# Designing a nanobody against a Planctomycetota carbonic anhydrase

The target is a carbonic anhydrase from Planctomycetota: MTFCTAINCLDGRTQEPVVAYLKNHFKVKYVDMITEAGPVQYLADDPSGQIANSILERTELTIVRHNVVNVAIVAHYNCLGNPVCEKTQKRQLTHARDFLKKKFPKQNIQNFWVDSDWQLNIIE

The starting nanobody, numbered sequentially like the target: QVQLVESGGGVVQAGGSLRLSCAASGSGFIFLKMAWYRQAPGNVRRLVAAIQYISGVTNYEDSVRGRFTISRDNAENTVSLQMNSLKPEDTAIYYCNVRPVNRSDEGLGQSWGQGTQVTVSS

Computed backbone of the complex, before any changes:
């Protein structure tokens, strides 16, 4: 397992914390990063839309090219692209995980929250 | 190294149906996206429908939604387009398109079929 996939916000404040945490958590050398402005909202609230479809296509590419088993879905504090409260973002994470599980049933899909101290927390 | 063989085009009356088929071959490749495009005279080539390998996610041009159905057979590496309720506006050359991938970095990119004519008479 040399790679994992992270579906994460384009917000630069999240990039280094997400990469560092996931390398250690999944015991991988590299993190394939798929970014959008607040991606969890599209997976949860617009799963048949163009942005969700693009996320799925890029995720599938990492699974095939890099033998990815572990896929992280990340939401974070103070997300300007998805300006809803933490409770709402965590509910979106649950819906997004369920959606990805149906699309990629052989992969391990895990949810993470980046808090106001820019630390990752496992959700569930 | 990737070969595409298209079939199923022809002439049909408005309201009729046709089924296009495309077989993709290439040792060591997985075809992540398989798609149909079409090009009417004097126009650019445009996406009609696409389907993903694992997720099965489909995407359709608005004008064909509900009338056309894309499907794929991953064991045979074939993609099909069932076209129902055909209109004269659907007249075009239809092209099979695939996105092959393998675990080496060689030869990646889109591949196109030669095109098959669909003509819908009123």

All structures and binding outcomes here are computed predictions, not measurements.

## CDR1, CDR3 and the target's charged residues

The first candidate combines K33S, V101E and R103Q. Binder K33 forms a salt bridge with target E57, V101 rests against target R65, and R103 hydrogen-bonds to target N67 and the V64 backbone. True or false: these swaps weaken binding.

Prediction: True. No reliable pose emerges, and the starting sequence remains the working design. Removing two positive charges and adding a negative one may suit the acidic target helix poorly.

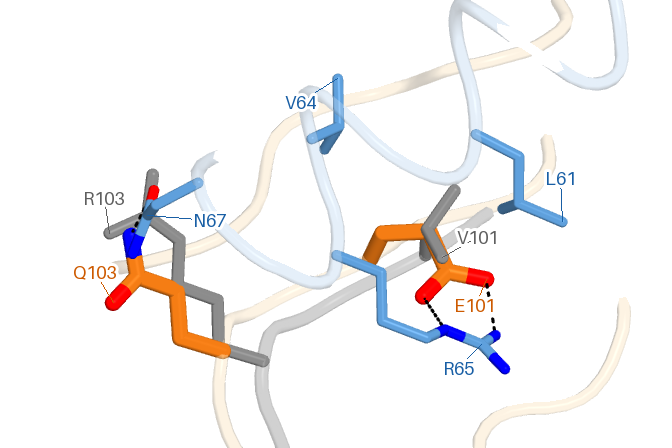
Binder R103Q and V101E near target L61, V64, R65 and N67, with old side chains gray, new ones orange and target residues blue. The close-ups each come from a single predicted structure, whose polar contacts are dashed; a bond that most other predictions lack is treated as absent in the text.

## CDR2 and its neighbors

How does binding shift, if at all, with K33R, Q52T, S55A and V57A? Binder K33 pairs with target E57, Q52 lies against E57, S55 against target K103 and F104, and V57 against target N53.

Prediction: It shifts upward, and this becomes the working design. Binder T52 hydrogen-bonds to target E60. A55 adds contact with target L56 and backbone hydrogen bonds to E60 and K103, while A57 reaches target L56 and E57. Binder T58 gains a backbone bond to target N53, though R33 only grazes E57. Smaller side chains plausibly let CDR2 settle closer, but no single swap can take the credit.

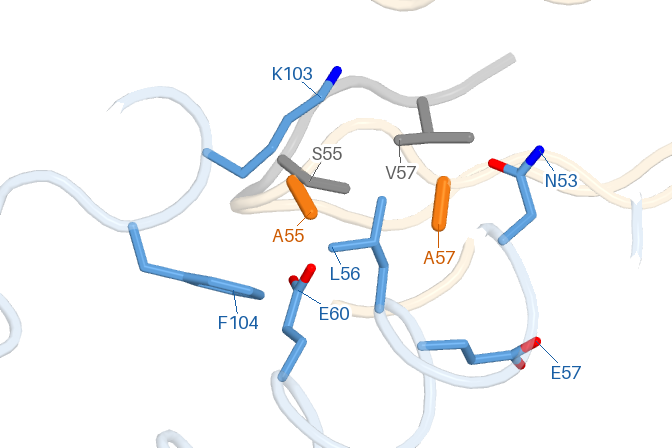
Binder S55A and V57A beside target N53, L56, E57, E60, K103 and F104.

Binder Y53 and I54 bond to target E60 through their backbones, I54 also rests on E60 and F104, and D105 pairs with target R65. How would you rate Y53L, I54L and D105T?

Prediction: Neutral, most likely, so the working design stays. Both leucines preserve the old contacts. T105 loses the salt bridge, which suggests that this pairing is dispensable here.

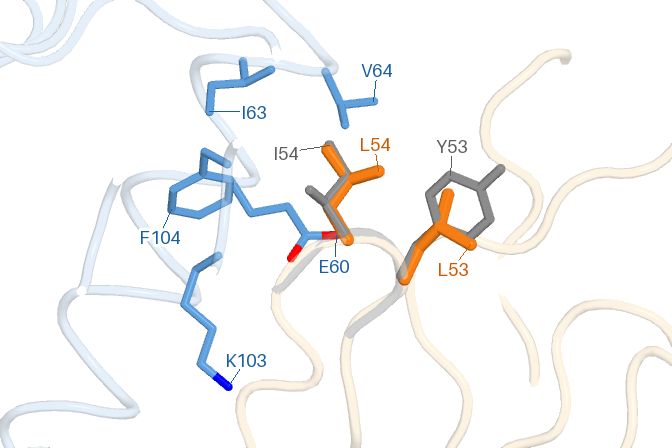
Binder I54L and Y53L near target E60, I63, V64 and F104.

Do Y53N, I54N and D105E cost any binding? They replace the same binder residues, which hold target E60, F104 and R65.

Prediction: Yes, a great deal, with no dependable pose left. Glutamate retains the charge at binder 105, so suspicion falls on the polar asparagines, especially the one replacing the hydrophobic partner of target F104.

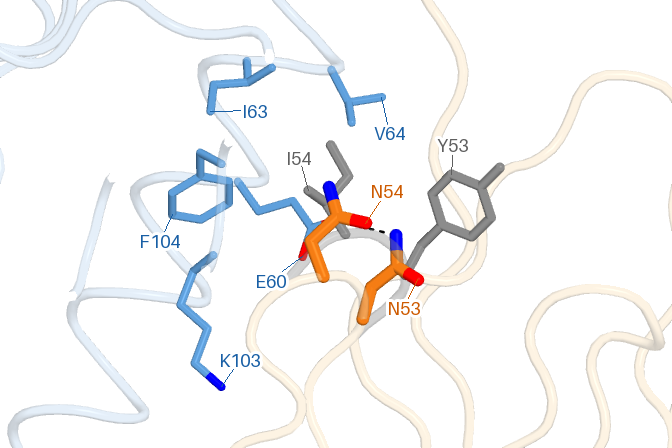
Binder I54N and Y53N near target E60, I63, V64 and F104.

Are T52Q, Y53L, A57V and D105S likely to hurt the interaction? Binder T52 touches target E57 and E60, Y53 bonds to E60, A57 sits against target N53, L56 and E57, and D105 pairs with target R65.

Prediction: Yes, badly; the complex has no clear arrangement. Y53L and loss of the salt bridge are tolerated in an earlier candidate, so the restored bulk at binder 52 and 57 is the likelier cause.

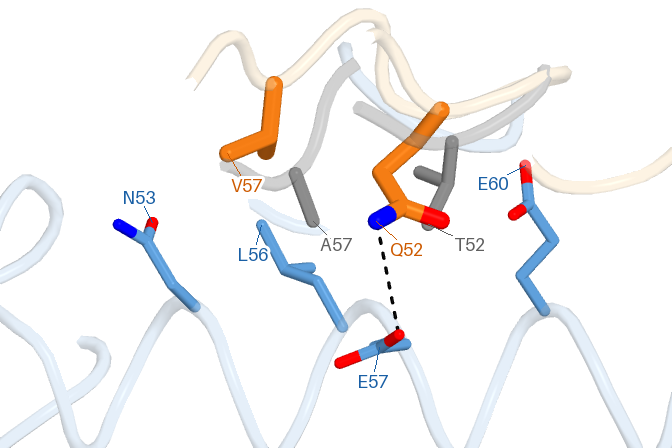
Binder A57V and T52Q beside target N53, L56, E57 and E60.

Would Y53T, G56R and L108P help or hurt? Binder Y53 has its backbone bond to target E60, G56 just brushes E60, and L108 has no lasting contact.

Prediction: Hurt, severely, leaving no trustworthy pose. Arginine may not fit where glycine lets CDR2 turn, and proline could distort CDR3.

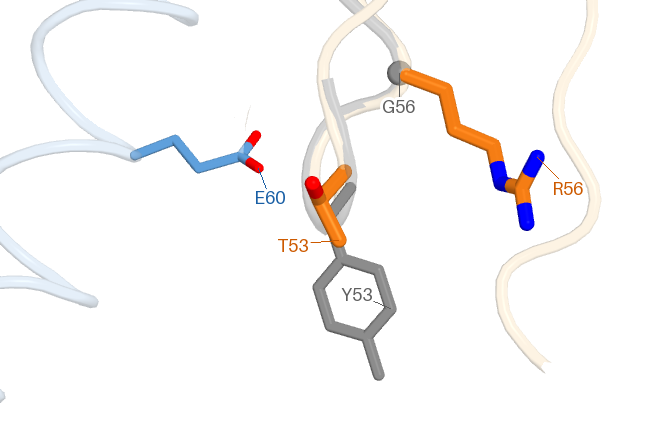
Binder Y53T and G56R near target E60.

Binder T52 hydrogen-bonds to target E60, A55 nestles against target L56, K103 and F104, and A57 against target N53, L56 and E57. True or false: T52I, A55S and A57R weaken binding.

Prediction: True, and by a wide margin, with no settled pose. Isoleucine cannot make threonine's side-chain hydrogen bond, and arginine probably crowds the target helix.

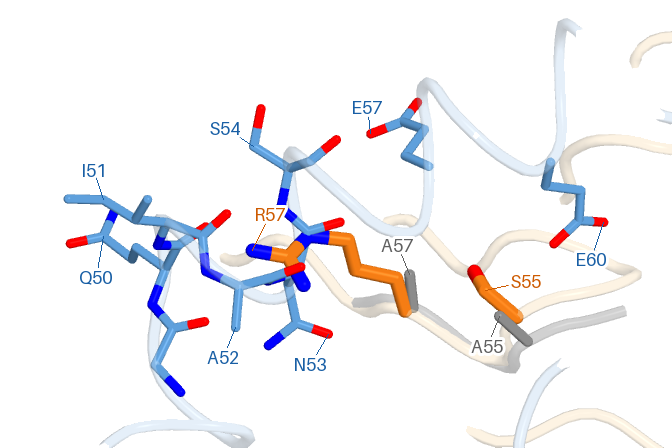
Binder A55S and A57R laid onto the working design's pose, near target Q50, N53, E57 and E60.

Which way does binding move with Y53M, A55S and L108E? Binder Y53 bonds to target E60, A55 meets target L56, K103 and F104, and L108 lacks a steady partner.

Prediction: Sharply downward, and the binding mode is uncertain. Serine's hydroxyl may suit that largely nonpolar spot less well than alanine, though the starting design does dock with S55.

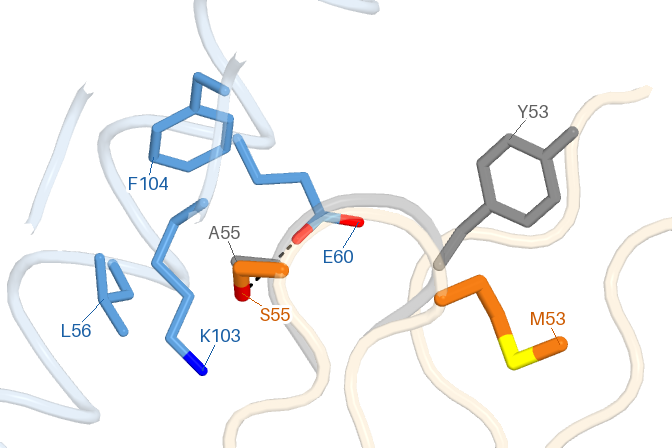
Binder A55S and Y53M near target L56, E60, K103 and F104.

How do Y53H, I54L and D105Y rate? Binder Y53 and I54 hold target E60, I54 also touches F104, and D105 pairs with target R65.

Prediction: Very harmful, most likely, with no convincing pose. I54L also appears in the neutral candidate, which points toward histidine at binder 53, tyrosine at 105, or both.

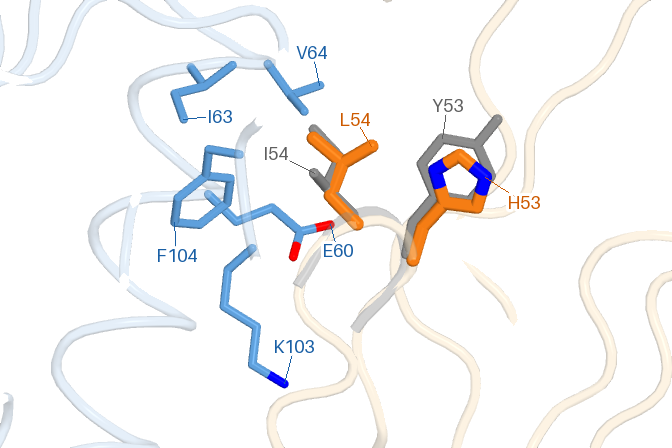
Binder I54L and Y53H near target E60, I63, V64 and F104.

## The face around target L61 and V64

Binder L32 lies against target E60 and V64, while E106 makes no consistent contact. Is there a binding cost to L32W and E106R?

Prediction: Yes, a large one, and no reliable complex forms in the model. Tryptophan's bulk may be hard to accommodate among its present neighbors.

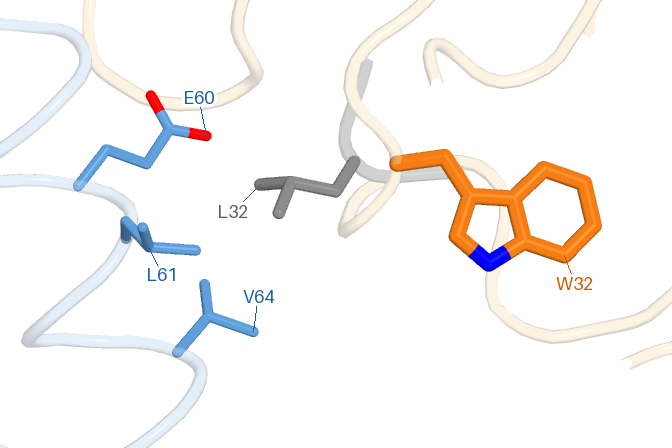
Binder L32W laid onto the working design's pose, beside target E60, L61 and V64.

Are L32W, Y53I and E106R likely to hurt? Binder L32 touches target E60 and V64, Y53 bonds to E60 through its backbone, and E106 has no regular partner.

Prediction: No, they should help greatly, and this becomes the working design. Binder W32 covers target E57, L61 and V64, R33 forms a salt bridge with E57, and I53 keeps the backbone bond. R106 has no stable contact. Only Y53I separates this candidate from the previous one, so it is decisive in this setting, perhaps because a smaller side chain leaves room for tryptophan.

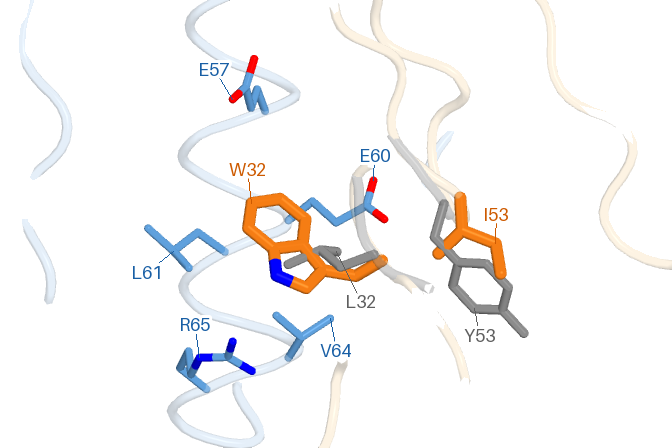
Binder L32W and Y53I near target E57, E60, L61, V64 and R65.

Binder R33 pairs with target E57, T58 has a backbone bond to target N53, and R103 now leans on target R65. Would R33T, T58Y and R103K help or hurt?

Prediction: Hurt, considerably. Binder Y58 keeps its bond, rests on target N53 and reaches the target S48 backbone, but binder T33 and K103 make no lasting contacts. Although binder R99 takes up a salt bridge with E57, the gains apparently do not offset the lost arginines.

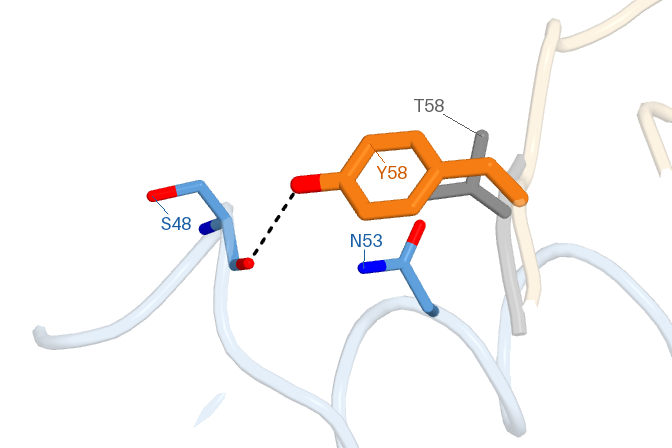
Binder T58Y beside target S48 and N53.

## The CDR2 turn and CDR3

True or false: A55V, G56K, N59T and R103W weaken binding. Binder A55 fits against target L56, K103 and F104, G56 and N59 skim target E60 and E57 respectively, and R103 touches target R65.

Prediction: True, markedly, with no credible pose. Larger residues at binder 55 and 56 may push the turn away from the target.

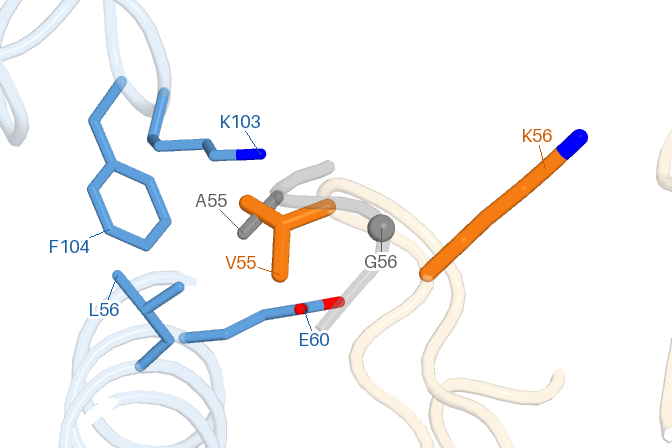
Binder A55V and G56K near target L56, E60, K103 and F104.

How does binding respond to W32S, I54H, P100Y and R103P? Binder W32 covers target E57, L61 and V64, I54 touches E60 and F104, and P100 and R103 both contact target R65.

Prediction: It falls steeply. Binder S32 only grazes target E60, H54 gains a hydrogen bond to E60 but loses F104, and Y100 and P103 have no steady partners. Binder R106 and L108 pick up contacts, but these seem a poor trade for the lost hydrophobic packing.

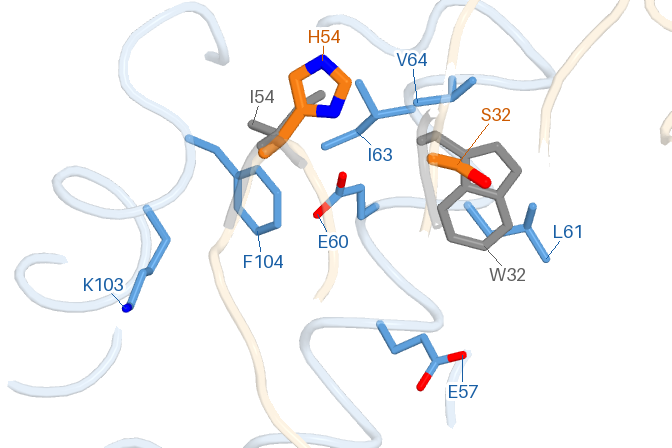
Binder I54H and W32S near target E57, E60, L61, V64 and F104.

Binder T52 contacts target E57 and E60, I54 contacts E60 and F104, and A55 contacts target L56, K103 and F104. What is your rating of T52Q, I54L and A55S?

Prediction: Strongly harmful, most likely, with the pose unresolved. Since I54L is tolerated in an earlier setting, the return to the starting residues at binder 52 and 55 is more suspect.

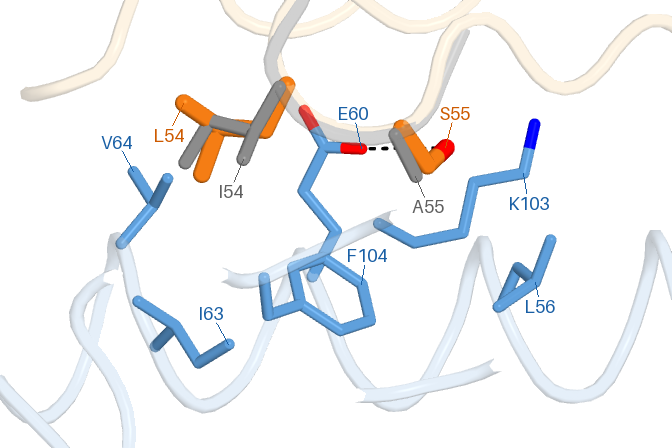
Binder A55S and I54L near target L56, E60, K103 and F104.

Do I53V, A57D, N59D and R103Y give up any binding? Binder I53 bonds to target E60, A57 sits against target N53, L56 and E57, N59 brushes E57, and R103 touches target R65.

Prediction: Yes, a lot, and no dependable pose remains. Both aspartates would lie near target E57, so charge repulsion is a reasonable guess.

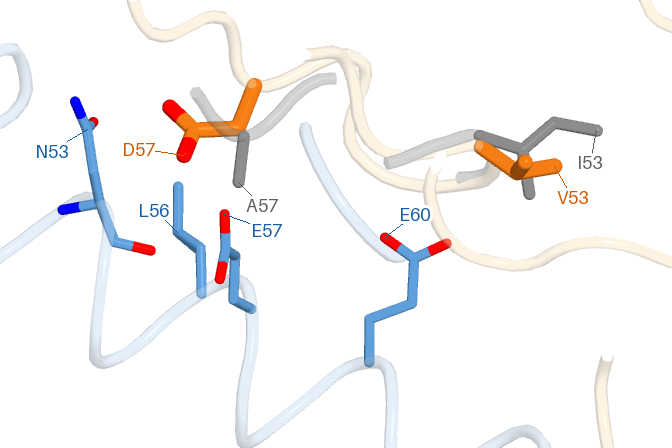
Binder A57D and I53V near target N53, L56, E57 and E60.

Binder I30 has no persistent target contact, and P100 makes a backbone bond to target R65. Are I30S and P100K likely to hurt?

Prediction: No, they should help, and this becomes the working design. Neither new residue holds the target. Instead, binder R106 hydrogen-bonds to target N67 and the V64 backbone, and L108 settles on target L61. Removing proline may let CDR3 rearrange, though the two swaps are not tested separately.

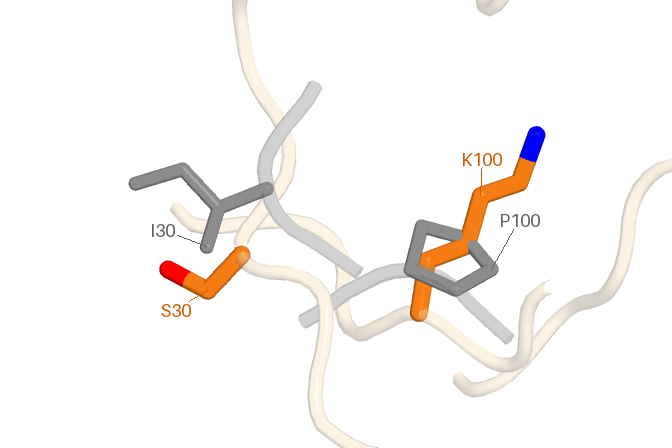
Binder P100K and I30S, with no target residue close enough to be drawn.

Would I53Y and R106I help or hurt? Binder I53 has a backbone bond to target E60, and R106 bonds to target V64, R65 and N67.

Prediction: Hurt, heavily, with no clear pose. Isoleucine cannot supply arginine's side-chain hydrogen bonds, and Y53 again accompanies W32, as in an earlier candidate that fares poorly. Either could be responsible.

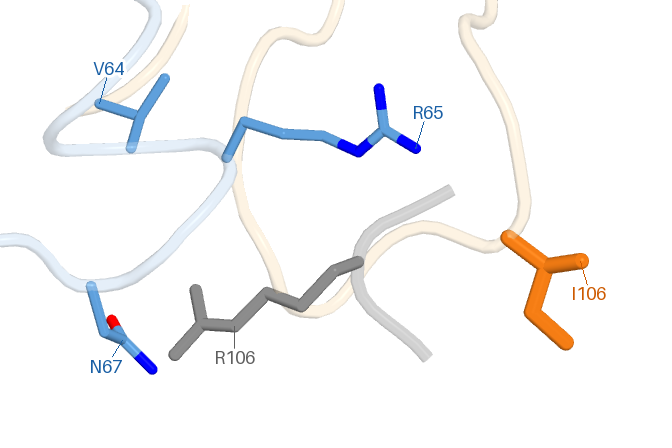
Binder R106I laid onto the working design's pose, beside target V64, R65 and N67.

## The whole interface

The best design carries I30S, L32W, K33R, Q52T, Y53I, S55A, V57A, P100K and E106R. It has a confidently modelled interface and is predicted to bind far better than the start.

Its sequence is: QVQLVESGGGVVQAGGSLRLSCAASGSGFSFWRMAWYRQAPGNVRRLVAAITIIAGATNYEDSVRGRFTISRDNAENTVSLQMNSLKPEDTAIYYCNVRKVNRSDRGLGQSWGQGTQVTVSS

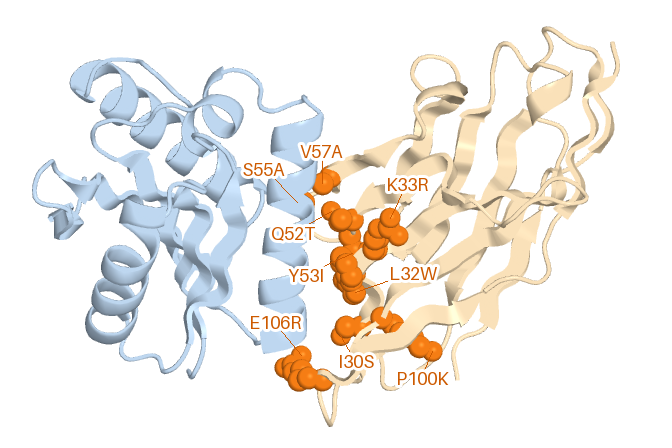
The final complex, with the target pale blue, the binder pale orange and side chains that differ from the start as orange spheres.

The predictions favor a compact CDR2 against the target helix running from N53 to E60. That means threonine at binder 52 to hydrogen-bond with target E60, alanines at 55 and 57, and glycine at 56. The backbone of binder 53 to 55 also bonds to E60, while an aliphatic side chain at 54 covers target F104.

Farther along, they favor binder W32 over target L61 and V64, provided it comes with I53, and binder R33 opposite target E57. In CDR3, R106 bonds around target V64, R65 and N67, and L108 rests on target L61 and R65.

The predictions argue against extra bulk at binder 52 and 55 to 57, polar residues at 54, acidic residues near target E57, and W32 together with Y53. Because every candidate changes several positions, most of these preferences are inferred from combinations.